# Fitting an antibody to a TonB C-terminal domain

How can an antibody grip a surface where lysine and arginine side chains surround hydrophobic and backbone atoms? Acidic residues can pair with the charges, but must shed water to do so, while nonpolar residues need a close fit. This site, on a TonB C-terminal domain-containing protein from Microvirga, poses that problem. Every structure and binding effect described here is computed rather than measured.

Target: MPEGIQGVVRPNSKAGRVLHINTLREVFQALQACWHPPGGSGYSGQEITLRLSFKRNGEVLGKPRITYYKPGTQGEQRESFTRSVREAFERCTPFPFTESFGAAIAGRIFSFRFVDAQPM

Starting antibody Fv: VH: EVQLQQSGTVLARPGTSVKMSCKASGYTFTDSDIHWVKQRPGQGLEWIGSIDIEKGKTNYKQKFKGKAKLTAVTSASTAYMEVNSLTNEDSAVYYCTREPEFELLDYWGQGTLVTVSA VL: DIQMTQTTSSLSASLGDRVTIGCRASQDIGDHRNWYQQKPDGAVRLLIYYLNKLQSGVPSRFSGSGSGTHFSLTISNLEQEDIGTYFCHQDLTSTETFGSGTKLEIK

Backbone model:
């Protein structure tokens, strides 16, 4: 595994919008609130791992890249899944990093595992 | 299966323009960017620019701004590049290639050979 | 724009050899470091992305490594099908850049 900050993002339609991000946990909470997987209320079973970095101001730095894909169980389209993740970033970046948090994580690699599967 | 089919060889005179095509099939055309790459004979790959098919936004390497123009017709699943004011330096193979969301340049066209001669 | 320098323009090696092709970026590009192969017939494919991740269908004898502005592609146990030209690439910025290429021949 390359170095970097890792975590799981699951859909959470009841999560509130995060107004200020000062911790790693708040980054993941913000993504969970922003991400709307395709197919509405059902779980597709799809996953992607996405590697990316942020600028100090909460903008995405460079181009995010998929490093792992798990297909769903019903022949779901990969492209609609990846589009839903792109839309999450478009909807919610720049993330509202506090100045101190932005300075601490600028340019650092994140690995986000977007999982559209029922929690255990 | 994803395919990018490029238009045929062009023999052009200096000072004219050429417009070449890249027809996509096997995927939803608006879900990927199209990039264009130049290769002179015996030389390396030189990135020209890209077009966001969904939004129409273009990016160009500085030396190709005003020299190359990238467009697309979504109803025909076809991207185009026009190179103007042709000189011998424009003689090259030109590739189109796609960049899906969050992925790299994964499928490449076969290339279009452009030869500029008097 | 970010310049990508491959100082070795051509390389000859024997089957079974271990070959390393270097590339230097004009500035730090993080993990936005990729490698492409162009076969003699002109066909181009992605080999390595994000410094050291192997593209699907690429043999495990290919690997990427590097730090700072220097990175490399290594081919272990060279095979006949590995003939071609290898290009480093950066996609950190919206204006992407390829290196000049290193042609690999097998003797």
């Amino acid at each position: 595994m390359p170095e970097g900050i890792q975590g799981v993002v699951r859909p959470n339609s009841k999560a509130g919008r995060v107004l200020h991000i000062n911790t790693l946990r708040e980054v993941f909470q913000a993504l969970q609130a922003c991400w709307h997987p395709p197919g509405g209320s059902g779980y597709s079973g799809q996953e992607i791992t996405l590697r990316l970095s942020f600028k100090r101001n909460g903008e995405v730095l460079g181009k995010p890249r998929i490093t792992y894909y798990k297909p769903g169980t019903q022949g779901e389209q990969r492209e609609s899944f990846t589009r839903s993740v792109r839309e999450a970033f478009e909807r919610c970046t720049p993330f509202p990093f506090t100045e101190s948090f932005g300075a601490a994580i600028a340019g650092r690699i994140f690995s986000f595992r977007f999982v559209d599967a029922q929690p255990m | 299966e994803v395919q990018l089919q490029q238009s045929g060889t062009v023999l052009a005179r200096p000072g004219t323009s050429v417009k070449m095509s890249c027809k996509a099939s096997g995927y939803t055309f608006t879900d990927s960017d199209i990039h264009w790459v130049k290769q002179r004979p015996g030389q390396g790959l030189e990135w020209i620019g890209s077009i966001d098919i969904e939004k129409g936004k273009t990016n160009y390497k500085q030396k190709f701004k005003g020299k190359a123009k990238l467009t697309a017709v979504t109803s025909a699943s076809t991207a185009y590049m026009e190179v103007n004011s042709l000189t011998n330096e424009d003689s090259a193979v030109y590739y189109c290639t796609r960049e899906p969301e969050f992925e790299l340049l994964d499928y490449w066209g076969q290339g279009t050979l452009v030869t500029v001669s008097a | 724009d970010i310049q990508m320098t491959q100082t070795t323009s051509s390389l000859s090696a024997s089957l079974g050899d271990r070959v390393t092709i270097g590339c230097r970026a004009s500035q730090d590009i993080g993990d936005h470091r990729n490698w492409y192969q162009q076969k003699p017939d002109g066909a181009v494919r992605l080999l390595i992305y994000y410094l050291n991740k192997l593209q699907s269908g690429v043999p495990s004898r290919f690997s990427g490594s590097g730090s700072g502005t220097h990175f490399s592609l290594t081919i272990s146990n060279l095979e006949q099908e590995d003939i071609g030209t290898y290009f480093c690439h950066q996609d950190l910025t919206s204006t992407e850049t390829f290196g000049s290429g290193t042609k690999l021949e097998i003797k």

HC and LC mark the antibody's heavy and light chains, each numbered sequentially; residues without either prefix belong to the target. Each variant is made from, and compared with, the working design, the best so far.

## The heavy-chain loops and their light-chain neighbours

Q: What follows from HC K55->Y with HC F102->V?

A: The pair is predicted to be very harmful, and no reliable bound structure emerges. HC K55 normally forms a salt bridge with target E90. HC F102, in CDR-H3, nestles among target L50, P64, R65, I66, T82, V85 and R86, and hydrogen-bonds backbone to backbone with I66. Valine may be too small for that pocket, though tyrosine also gives up a charge pair.

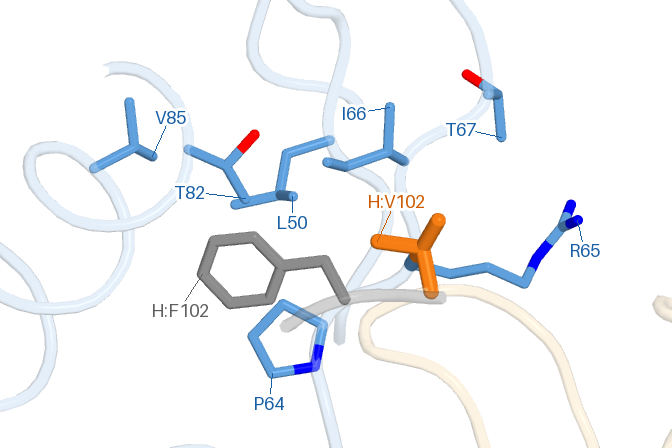
HC F102->V near target L50, P64, I66 and V85, with the old side chain gray, the new one orange and target residues blue. Throughout, dashed lines are the polar contacts of just the one model drawn; the text goes by what most predictions agree on, which may be fewer bonds.

Q: How do HC E101->Y, HC L105->M, LC D31->L and LC Y50->L fare together?

A: They are predicted to improve binding and enter the working design. HC Y101 still lies against target R86, with a hydrogen bond replacing the salt bridge. LC L31 trades its salt bridge to target R51 for packing and stays on I109. LC L50 keeps target R65 but leaves R51, LC K53 leaves T67, and HC 105 has no steady contact either way. Packing against arginine may serve as well as pairing with it, but no substitution is isolated.

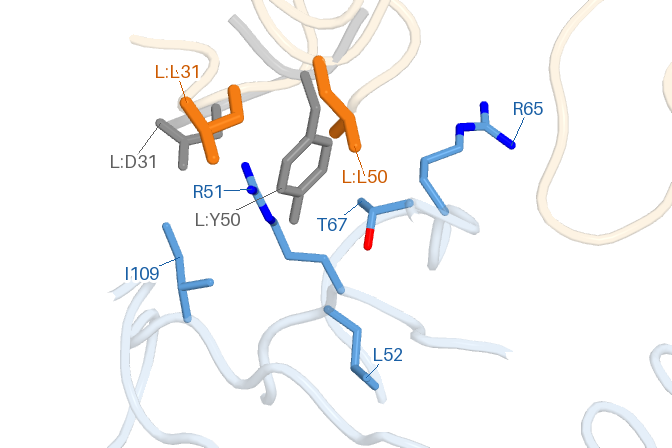
LC Y50->L and LC D31->L near target R51, R65 and I109.

Q: What about HC H35->W with LC L92->Y?

A: This variant comes out behind in the prediction. Tryptophan packs on target K63, which histidine only grazes, while tyrosine merely brushes L61, G62 and K63. Some contacts form elsewhere, but HC Y101 loses its hydrogen bond to R86 and HC F102 leaves R65. The larger rings may shift the fit.

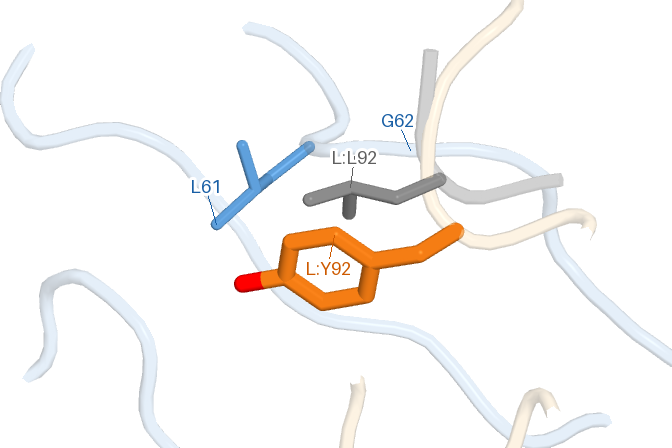
LC L92->Y beside target L61 and G62.

Q: What do HC F102->Y and LC K53->I do?

A: Together they are predicted to be harmless but no help, so neither is kept. Tyrosine reproduces phenylalanine's contacts, suggesting that the pocket accepts either ring. LC I53 packs on target T67, giving up both a salt bridge with E3 and a like-charge approach to R51, while LC L31 slips off R51.

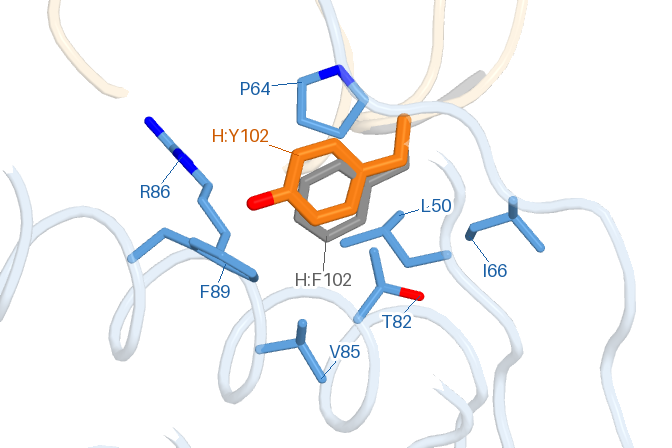
HC F102->Y among target L50, P64, I66, V85 and F89.

## The rim around target L61, K63 and R86

Q: What is the effect of HC D52->N with LC G30->I?

A: The predicted effect is positive, and both carry forward. Isoleucine reaches target L61 and I109, where glycine makes no steady contact, while asparagine loses a salt bridge with R86. The new hydrophobic packing is the likelier benefit, although the two are not tested separately.

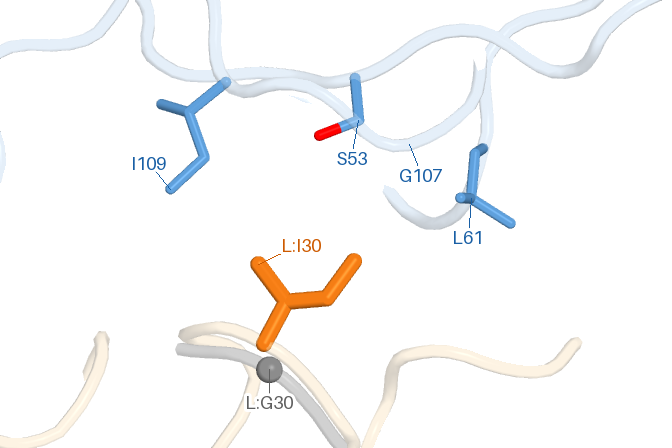
LC G30->I beside target L61 and I109.

Q: How does HC Y101->E with LC H32->F compare?

A: It is predicted to impair binding. Glutamate restores the salt bridge with target R86, phenylalanine packs on G62 and K63 as histidine does, and LC L50 regains R51. These contacts do not explain the setback.

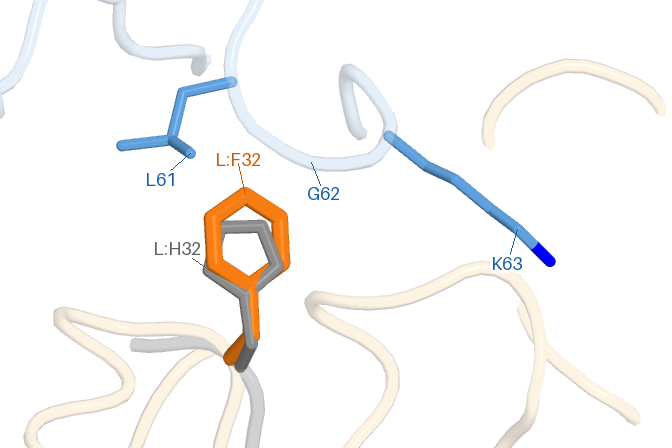
LC H32->F beside target L61, G62 and K63.

Q: And LC Y49->T with LC L92->R?

A: The predicted effect is negative. Threonine loses a faint touch on target I66, and arginine only skims L61, where leucine packs. HC E99 loses its salt bridge to R65, HC E103 its backbone hydrogen bond there, and LC H32 its contact with G62. A positive charge beside target K63 may be unwelcome.

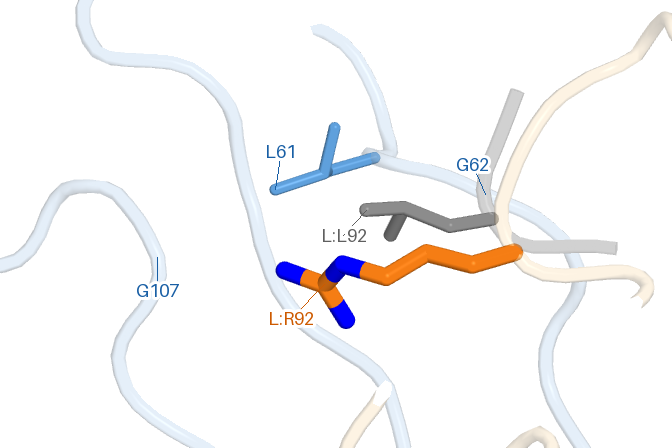
LC L92->R near target L61, G62 and G107.

## CDR-H3 and the surrounding charges

Q: What happens with HC Y101->E, HC F102->D, LC I30->Q and LC K53->N?

A: The set falls far behind in the prediction, with no dependable pose. It replaces the ring on target R86, the ring in the pocket and the isoleucine on L61 and I109; LC K53 has little contact to lose. Burying aspartate among hydrophobic residues is probably costly, but four changes share the result.

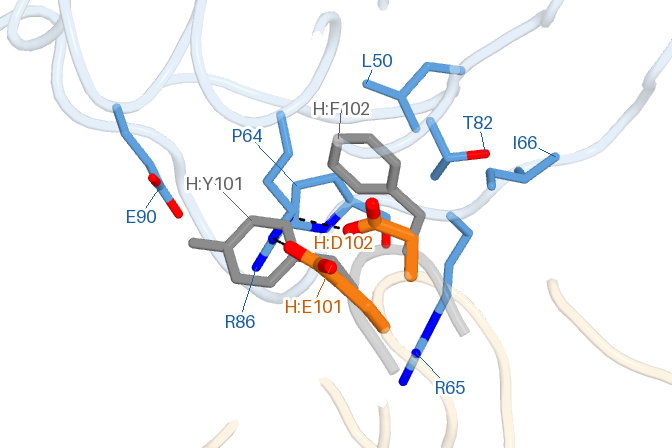
HC F102->D and HC Y101->E near target L50, I66 and R86.

Q: Where do HC D31->Y, HC K55->A, HC Y101->K and HC F102->Y lead?

A: They are predicted to impair binding severely, leaving the placement uncertain. The first two remove groups that pair with target R83 and E90, and HC K101 would put a positive charge by R86. Since HC Y102 is tolerated in an earlier pair, the charge changes are the stronger suspects.

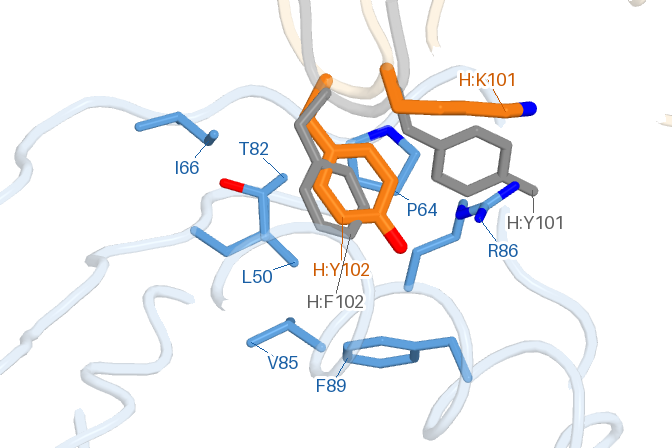
HC F102->Y and HC Y101->K near target I66, V85 and R86.

Q: What comes of LC L92->G with LC E96->L?

A: This pair is predicted to be harmful. Glycine abandons target L61, leucine cannot keep the salt bridge with K63, and LC H32 leaves G62. Nothing appears to compensate.

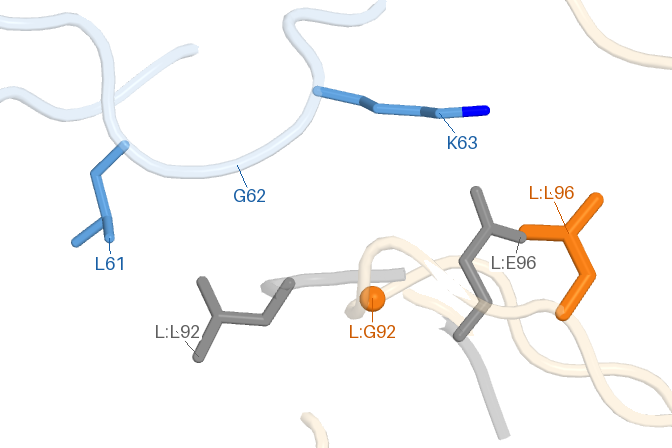
LC L92->G and LC E96->L beside target L61, G62 and K63.

Q: How do HC E99->Y, HC F102->V, HC E103->P and LC Y49->T perform?

A: The predicted effect is strongly negative, and the complex cannot be modelled with confidence. The variant removes the acids that pair with target K63, R65 and R78, shrinks the pocket residue and drops the ring near I66. Proline also constrains the loop and lacks a backbone NH. Any of these could contribute.

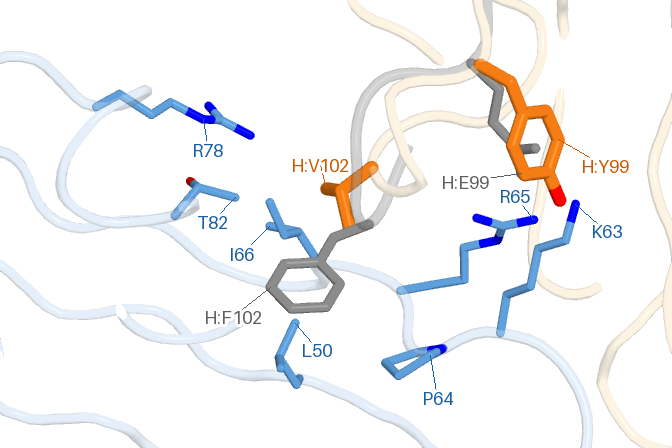
HC F102->V and HC E99->Y near target K63, R65 and I66, with the variant laid onto the earlier design's pose.

## The strand at target I66 and its flanks

Q: What results from HC D33->S with HC E103->Y?

A: The pair is predicted to be helpful and joins the working design. HC Y103 keeps the backbone hydrogen bond to target R65, replaces the R78 salt bridge with a hydrogen bond, and adds packing on I66. LC Y49 now hydrogen-bonds to the I66 backbone and LC K53 rests on T67, though LC H32 leaves G62. HC 33 has no steady contact either way, so tyrosine is the more plausible contributor.

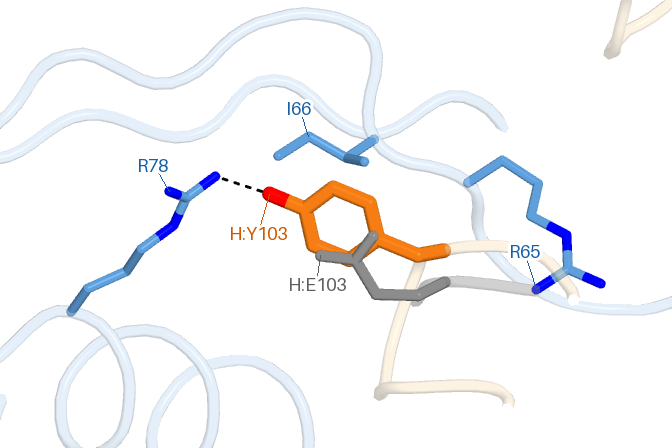
HC E103->Y beside target R65, I66 and R78.

Q: What about LC I30->T with LC Y49->S?

A: They come out behind in the prediction. Threonine loses the packing on target I109, and serine loses the hydrogen bond to the I66 backbone, probably because its hydroxyl cannot reach as far as tyrosine's.

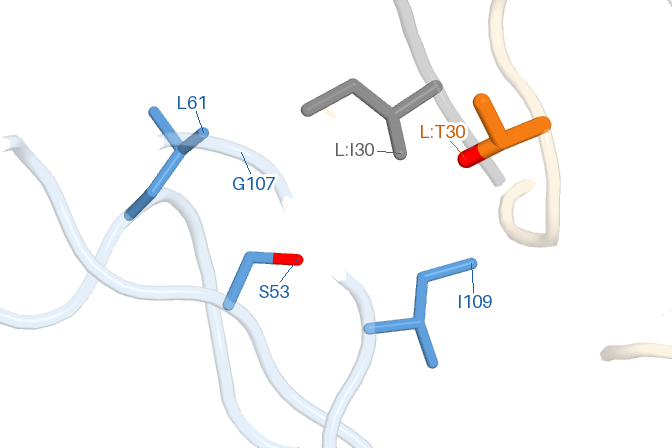
LC I30->T near target S53, L61 and I109.

Q: How do HC Y103->L, LC L31->F, LC D91->R and LC E96->T fare?

A: They are predicted to be very harmful. LC R91 turns a salt bridge with target R65 into a like-charge encounter with K63 and R65, while LC T96 drops the K63 bridge. HC L103 keeps R65 and I66 but loses R78, and LC Y49 loses its hydrogen bond. LC F31 retains leucine's contacts, so the altered charges seem the likeliest cause.

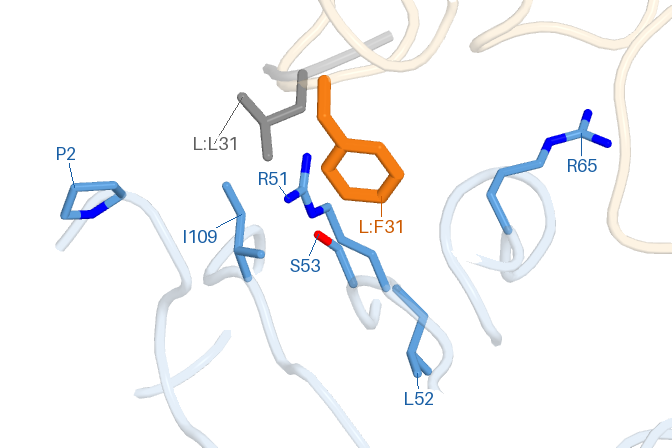
LC L31->F near target R51, R65 and I109.

Q: What is the effect of HC F102->E with LC L92->T?

A: The predicted effect is heavily negative, with no trustworthy bound arrangement. Glutamate would bring charge into the largely nonpolar pocket, and threonine offers less surface to target L61. Every variant without a ring at HC 102 does very poorly, though each carries other substitutions.

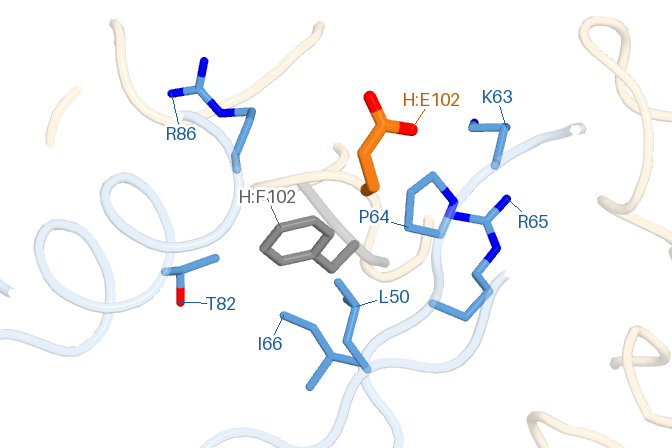
HC F102->E among target L50, P64, I66 and R86.

## What the target asks of a binder

The best design combines HC D33->S, D52->N, E101->Y, E103->Y and L105->M with LC G30->I, D31->L and Y50->L. It comes out far ahead of the start in the prediction, with moderate confidence in its interface.

Final design: VH: EVQLQQSGTVLARPGTSVKMSCKASGYTFTDSSIHWVKQRPGQGLEWIGSINIEKGKTNYKQKFKGKAKLTAVTSASTAYMEVNSLTNEDSAVYYCTREPYFYLMDYWGQGTLVTVSA VL: DIQMTQTTSSLSASLGDRVTIGCRASQDIILHRNWYQQKPDGAVRLLIYLLNKLQSGVPSRFSGSGSGTHFSLTISNLEQEDIGTYFCHQDLTSTETFGSGTKLEIK

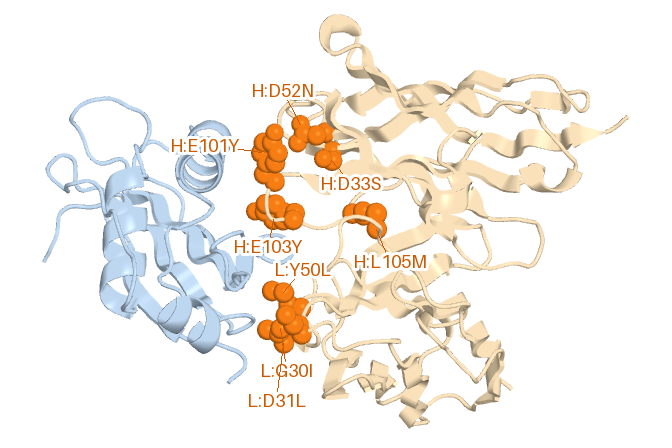
The final complex, with the target pale blue, the antibody pale orange and side chains that differ from the start as orange spheres.

The predictions favor an aromatic ring at HC 102, flanked by tyrosines at HC 101 and 103 that meet target R86, I66 and R78. They favor hydrophobic side chains at LC 30 and 31 against target I109, leucine at LC 92 against L61, and tyrosine at LC 49 to reach the I66 backbone. Acids at HC 99, LC 91 and LC 96 suit target K63 and R65, while HC D31 and HC K55 pair with R83 and E90.

They disfavor small or acidic residues at HC 102, new positive charges facing the target's lysine and arginines, and shortened side chains at LC 30, 49 and 92. Because all substitutions come in groups, these preferences are inferences.